Engineer: The target is a STAS/SEC14 domain-containing protein from Bacteroidota.

Target sequence: MTINPLIMNSDVSYEVIKINEKKILVRRFSGSVKLDDIIFSFKFIIEQNLLEGVSGVITDFINSNIEFSFADLREIANRIKSNPKLKGLKYAVVVDPPQKVVFPLMVGNQNPDLGVKPFSSEESAINWILE

Starting minibinder: DKEIKEKLVDIAAEYAKKNDFYKDQTETFKEILDIVAEVLEADDITLEIVDKIIKKVKKLMKKVKKKKDNSSLEALEKIYNALLEEKKKLEQ

In silico complex, binder last:
């Protein structure tokens, strides 16, 4: 069952995918993506209760131009660690290699307890989350 | 500050691409990523920070040279040279 978001926040869309009784939240960014867009997206996800029964979150940046810095990612990681509703999920980041993979690899390396990993396709991200 | 950070990210990305670390990461690759991340996280790139990172790079270069890991050594040499150039700028 696919749930289309009722609110379009800048250039992001939301979809919940159900596979083998597991739910995955997919958010797809397009255009210019700044730190505030990521923070708002997490706030929106929590406020709209999109994580109920969800095993993992796919963040797809394929059609986006990332404008937040690596230092900004520390703030994002800390927000995930400090929020019980966000902890314990698998966070798959879908990006085009090679330059875009470095940041999620670094975040995962620095935060092994967060389950952050980059992928080149939504399909591979889904497979990882369902393992 | 911005210029050196971008240069190190490019080096790490090319290293990851050449070795297909996208799927499976080695311990050495993770150590190189940590070095680059430390530079990226610094608010200001100072001589103290650059000297500290140069020491870490040189230690890792010795380790990978003993392992005959030429791909990692090449990446580290590029990082080392970039840091030496930044140090020179800061000493002016």
């Amino acid at each position: 069952m696919t749930i289309n978001p009722l609110i379009m926040n800048s250039d992001v869309s939301y979809e919940v995918i159900k596979i083998n009784e597991k739910k995955i939240l997919v958010r797809r960014f397009s255009g210019s993506v700044k730190l505030d867009d990521i923070i708002f997206s997490f706030k929106f996800i929590i406020e709209q209760n999109l994580l109920e029964g969800v095993s993992g979150v796919i963040t797809d940046f394929i059609n986006s131009n990332i404008e937040f810095s690596f230092a900004d990612l520390r703030e994002i990681a800390n927000r995930i660690k400090s929020n019980p509703k966000l902890k314990g999920l698998k966070y798959a980041v879908v990006v085009d290699p090679p330059q875009k993979v470095v940041f999620p690899l670094m975040v995962g390396n620095q935060n092994p307890d967060l389950g952050v990993k980059p992928f080149s396709s939504e399909e591979s991200a889904i497979n990882w989350i369902l393992e | 500050d911005k210029e050196i950070k971008e240069k190190l990210v490019d080096i790490a990305a090319e290293y990851a691409k050449k070795n297909d670390f996208y799927k499976d990461q080695t311990e050495t690759f993770k150590e190189i990523l940590d070095i680059v991340a430390e530079v990226l996280e610094a608010d200001d790139i100072t001589l103290e920070i650059v000297d500290k990172i140069i020491k870490k790079v040189k230690k890792l270069m010795k380790k990978v040279k003993k392992k005959k890991d030429n791909s990692s050594l090449e990446a580290l040499e590029k990082i080392y040279n970039a840091l030496l150039e930044e140090k020179k700028k800061l000493e002016q």

Analyst: Every structure and outcome here is computed, and no binding has been measured.

Engineer: Should changing the binder's glutamate 41 to phenylalanine be considered a gain-of-binding substitution?

Analyst: No, it is predicted to lose binding. In the binder's second helix, Glu41 rests against target Phe70, forms a salt bridge with Arg74 and hydrogen-bonds to Gln110. Phenylalanine can make neither polar interaction, which may be why no reliable complex emerges.

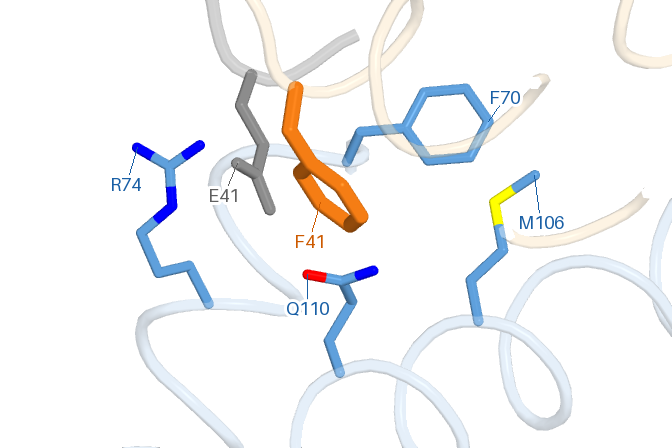
Glutamate 41 to phenylalanine near target Phe70, Arg74 and Gln110, with the old side chain gray, the new one orange and target residues blue. Each close-up shows one of several predicted models, with close polar atoms joined by dashes; the text follows the consensus of the predictions, so the two can differ.

Engineer: Characterise the binding outcome of leucine 33 to tyrosine.

Analyst: Impaired binding is predicted. Leu33, in the same helix, sits against target Leu105 and Met106. With tyrosine the binder's placement becomes uncertain; a rigid ring with a hydroxyl probably fits that greasy patch poorly.

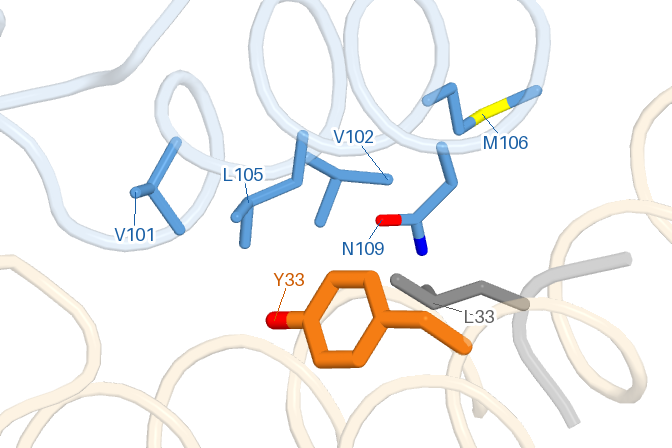
Leucine 33 to tyrosine near target Leu105 and Met106.

Engineer: Would you expect glutamate 41 to glutamine to help this binder engage the target?

Analyst: No, predicted engagement seems unaffected. Gln41 gives up the salt bridge but keeps target Phe70 and the hydrogen bond to Gln110, which may suffice here. Meanwhile binder Phe21 replaces Tyr22 against target Val101 and Pro118, and also reaches Leu105. The starting design remains the incumbent.

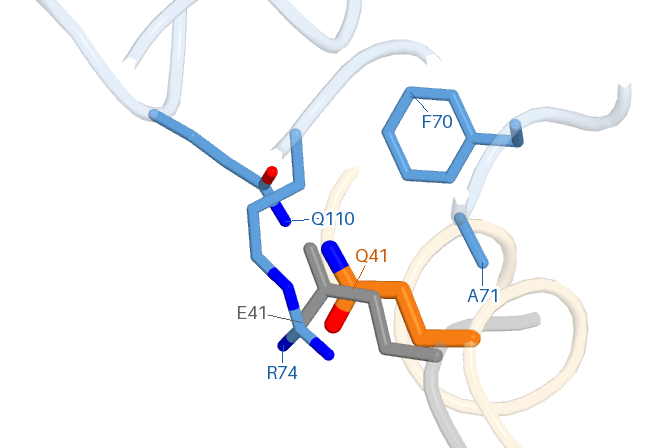
Glutamate 41 to glutamine near target Phe70, Arg74 and Gln110.

Engineer: How's binding affected by leucine 33 to glycine?

Analyst: Very negatively, in the prediction, with no dependable arrangement of the chains. Glycine removes the side chain covering target Leu105 and Met106, and may also loosen the binder's helix.

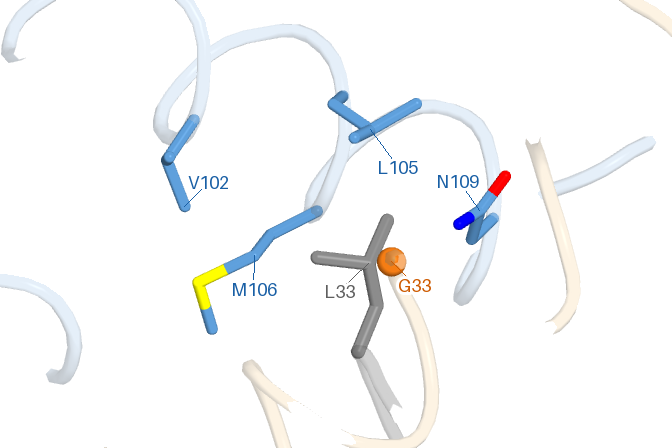
Leucine 33 to glycine near target Leu105 and Met106.

Engineer: Does alanine 13 to isoleucine count as a gain-of-binding substitution?

Analyst: No, a large loss is predicted. Ala13, in the binder's first helix, lies against target Pro98. Isoleucine yields no trustworthy complex, suggesting there is room for little more than a methyl group.

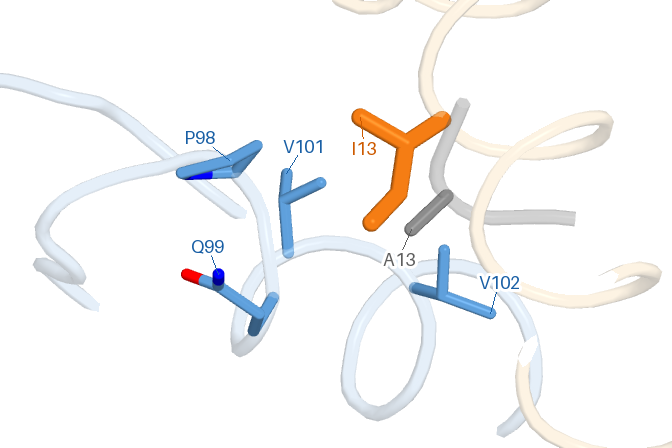
Alanine 13 to isoleucine near target Pro98 and Gln99.

Engineer: What is the binding outcome of tyrosine 22 to leucine?

Analyst: Essentially unchanged binding is predicted, so the incumbent stays. From a binder loop, Tyr22 touches target Val101, Pro118, Phe119 and Ser120; leucine keeps only Phe119. Binder Leu33 also loses target Met106, but Phe21 moves onto target Val101, Leu105 and Pro118, perhaps compensating.

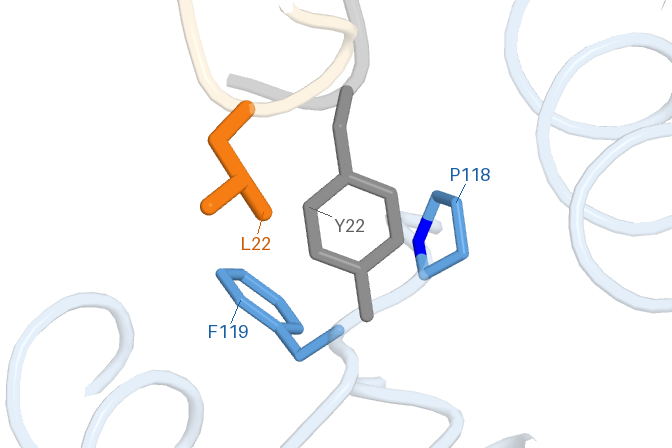
Tyrosine 22 to leucine near target Pro118 and Phe119, with the old binder overlaid on the new pose.

Engineer: Would you expect lysine 23 to glutamine to help?

Analyst: Yes, it should help, by the prediction. Lys23, in that loop, has no lasting target contact. Glutamine hydrogen-bonds to the backbone of target Pro118 and leans on Phe119, while binder Tyr22 lets go of both. Its amide plausibly suits the exposed backbone of this target strand. This becomes the incumbent.

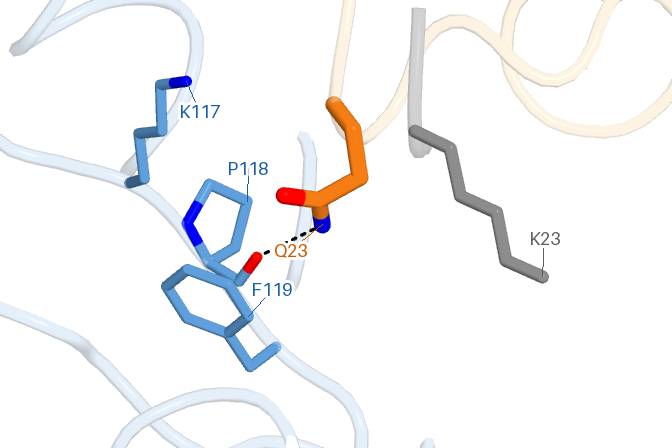
Lysine 23 to glutamine near target Lys117, Pro118 and Phe119.

Engineer: How's binding affected by aspartate 43 to glycine?

Analyst: Positively, as modelled, and the new incumbent carries it alongside Gln23. Neither residue at this loop position makes steady contact with the target, though binder Asp10 gains a hydrogen bond to target Gln99. Glycine may relax the loop, but the contacts offer no direct explanation.

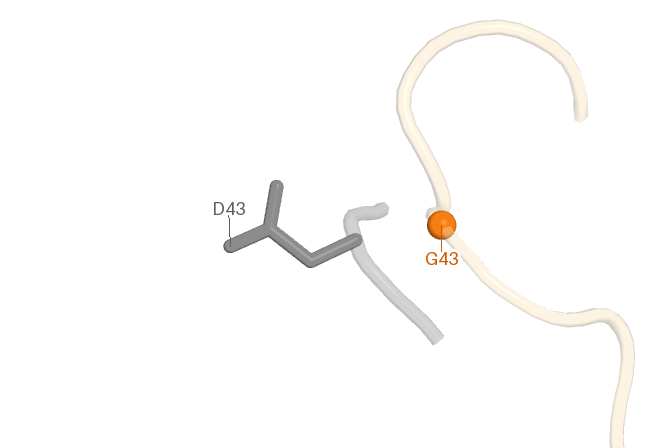
Aspartate 43 to glycine, with no target residue close enough to draw.

Engineer: Should glutamate 41 to methionine be considered a gain?

Analyst: No, it is predicted to lose binding. Methionine keeps target Phe70 and adds Ala71, but sacrifices the salt bridge to Arg74. Extra nonpolar contact apparently cannot replace a polar tip.

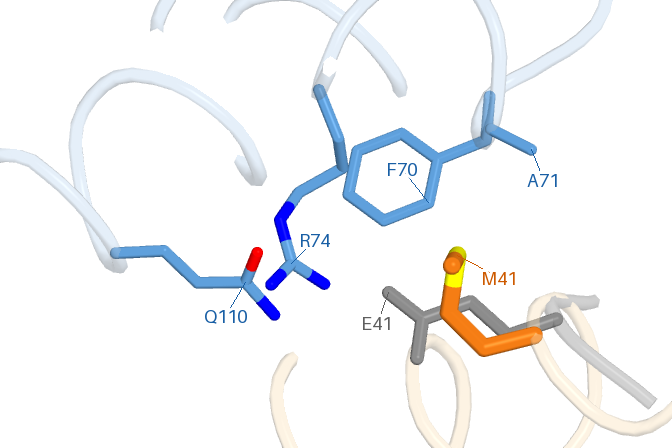
Glutamate 41 to methionine near target Phe70, Ala71 and Arg74.

Engineer: Characterise the outcome of alanine 16 to isoleucine.

Analyst: Impaired binding is expected. Ala16, in the first helix, only grazes target Leu105. Isoleucine reaches Val101, Val102 and Leu105, but binder Phe29 loses its hold on Leu105. The added bulk seems to displace useful packing.

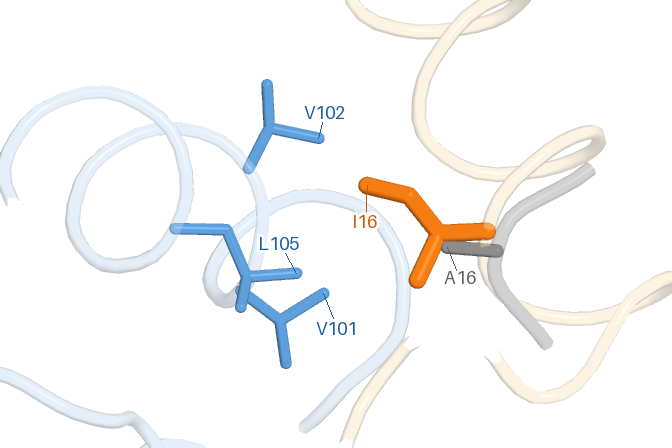
Alanine 16 to isoleucine near target Val101, Val102 and Leu105.

Engineer: Would you expect alanine 13 to leucine to aid engagement?

Analyst: No, it is predicted to hinder engagement severely. The incumbent's Ala13 nestles against target Pro98 and Gln99, and leucine leaves the complex unresolved. Since isoleucine does likewise, size looks more important than where the side chain branches.

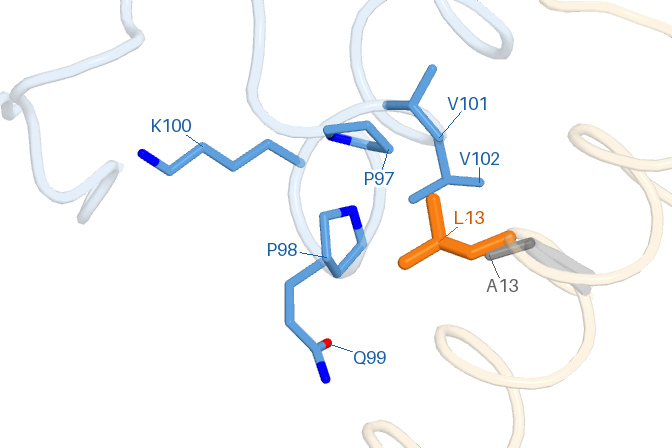
Alanine 13 to leucine near target Pro98 and Gln99.

Engineer: How's binding affected by alanine 16 to arginine?

Analyst: Very negatively, according to the prediction, and no credible binding arrangement appears. Where alanine just brushes target Leu105, arginine probably crowds the space and brings a charge into nonpolar surroundings.

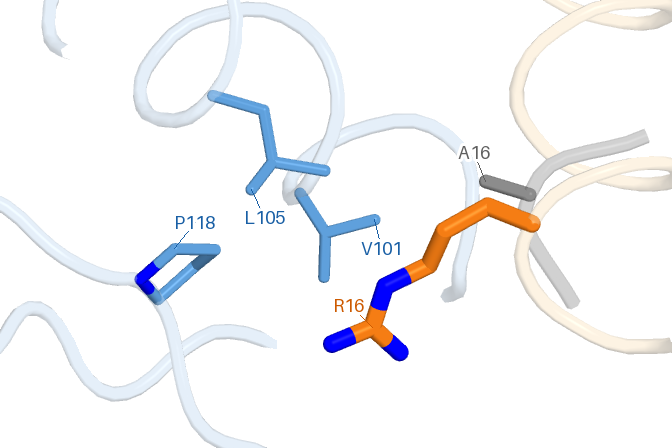
Alanine 16 to arginine near target Val101, Leu105 and Pro118.

Engineer: Is leucine 33 to phenylalanine a gain-of-binding substitution?

Analyst: No, predicted binding falls sharply. The ring keeps target Leu105 and Met106 and adds Val102, while binder Phe21 displaces Tyr22 from target Val101 and reaches Leu105 and Pro118. Those contacts don't explain the drop. Taken with tyrosine and glycine, it suggests that this spot needs leucine's size and shape.

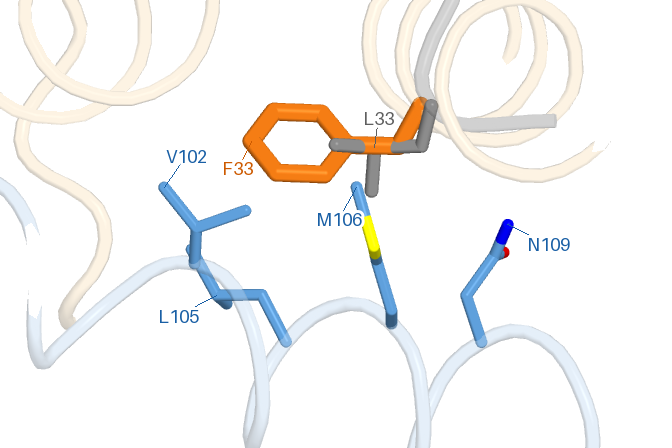
Leucine 33 to phenylalanine near target Val102, Leu105 and Met106.

Engineer: Characterise the outcome of aspartate 10 to asparagine.

Analyst: Binding is predicted to be about unchanged. In the first helix, Asp10 hydrogen-bonds to target Gln99, whereas asparagine hardly reaches it. That bond therefore seems to contribute little. The incumbent keeps aspartate.

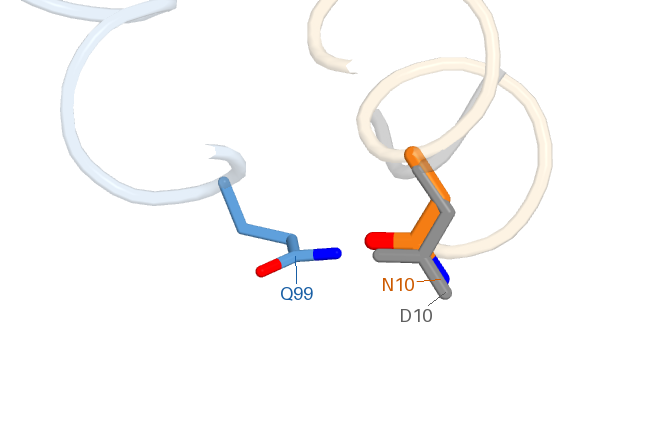
Aspartate 10 to asparagine near target Gln99.

Engineer: Would you expect tyrosine 22 to phenylalanine to help?

Analyst: No, the prediction is that it hinders engagement. The incumbent's Tyr22 touches target Val101; phenylalanine meets Phe119 instead, and binder Val9 loses target Val102. That shift may be the cost. Leucine is tolerated in the starting design, so the hydroxyl isn't universally required.

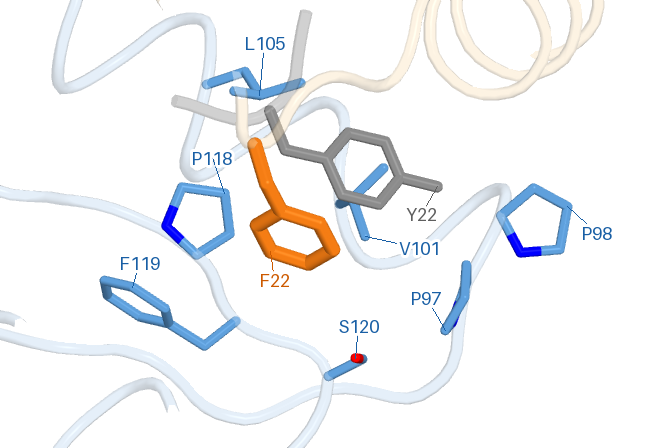
Tyrosine 22 to phenylalanine near target Val101 and Phe119.

Engineer: How's binding affected by glutamate 41 to glutamine, now with Gln23 and Gly43 present?

Analyst: Negatively, in this prediction. Target Phe70 stays in contact, but the salt bridge to Arg74 becomes a hydrogen bond. Unlike in the earlier round, neither side chain bonds to target Gln110, so the charge may matter more here.

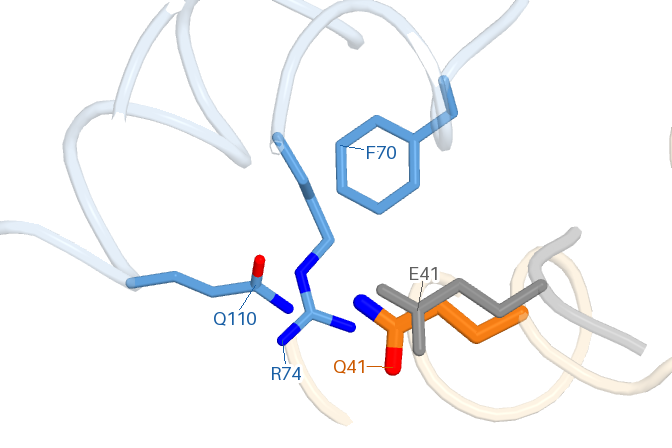
Glutamate 41 to glutamine near target Phe70, Arg74 and Gln110.

Engineer: Should phenylalanine 29 to tryptophan be considered a gain?

Analyst: No, it loses a great deal of predicted binding. Both rings lie against target Leu105 from the second helix, so the contacts leave this unexplained. The larger ring might strain the packing around it.

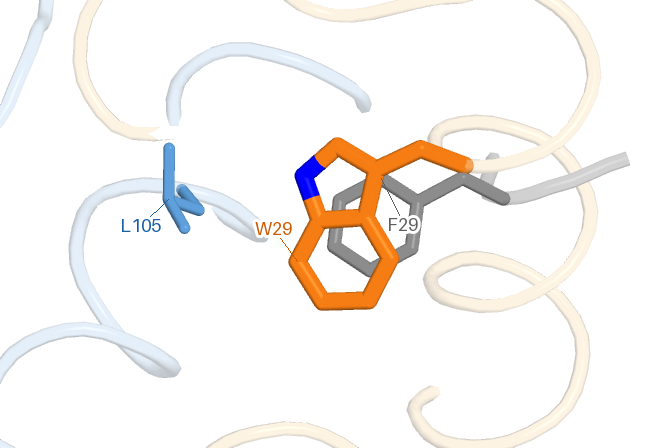
Phenylalanine 29 to tryptophan near target Leu105.

Engineer: Characterise the outcome of alanine 12 to leucine.

Analyst: Greatly improved binding is predicted, making this the incumbent. Both residues meet target Val102 from the first helix, but leucine probably fills that nonpolar space more completely. The interface also resettles: binder Val9 trades target Val102 for Phe70, Tyr22 regains Pro118 and Leu33 reaches Asn109. Binder Val36 and Ala37 release target Met106 and Phe70, respectively.

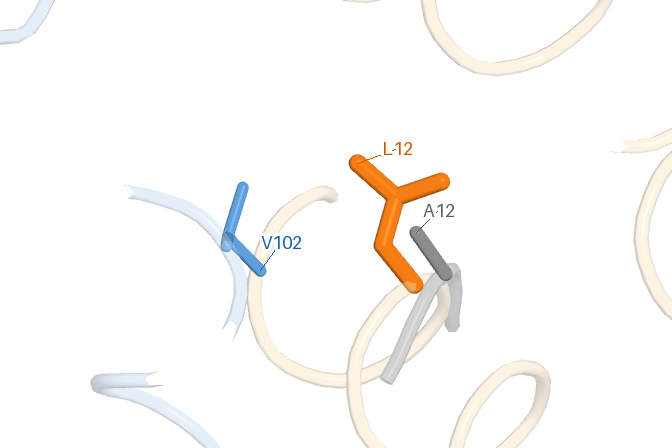
Alanine 12 to leucine near target Val102.

Engineer: Which design is best overall?

Analyst: The one combining lysine 23 to glutamine, aspartate 43 to glycine and alanine 12 to leucine. It is predicted to bind far better than the start, with a confidently modelled interface.

Final sequence: DKEIKEKLVDILAEYAKKNDFYQDQTETFKEILDIVAEVLEAGDITLEIVDKIIKKVKKLMKKVKKKKDNSSLEALEKIYNALLEEKKKLEQ

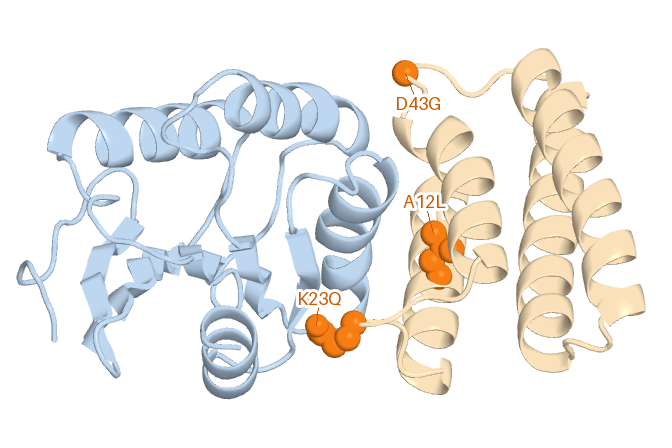
The whole final complex, with the target pale blue, the binder pale orange and side chains that differ from the start as orange spheres.

Engineer: What does this target want from a binder?

Analyst: The predictions favor closely fitted nonpolar side chains along the target's helical surface: binder Leu12 on Val102, Phe29 on Leu105, and Leu33 on Leu105 and Met106. Binder Val9 and Leu40 cover target Phe70, though neither is varied here.

Around that core they favor polar partners: binder Gln23 for the target's Pro118 backbone, and negatively charged Glu41 for Arg74 and Gln110. Binder Lys30 and Asp34, also unvaried, hydrogen-bond to target Asn109. In the loops, Tyr22 is worth keeping against target Val101, Pro118 and Phe119, and glycine is preferred to aspartate at binder position 43.

On the binder, the predictions argue against enlarging Ala13, Ala16 or Phe29, putting an aromatic ring or glycine at 33, or making 41 nonpolar. Extra bulk pays at position 12, but elsewhere touching more of the target often comes with weaker predicted binding.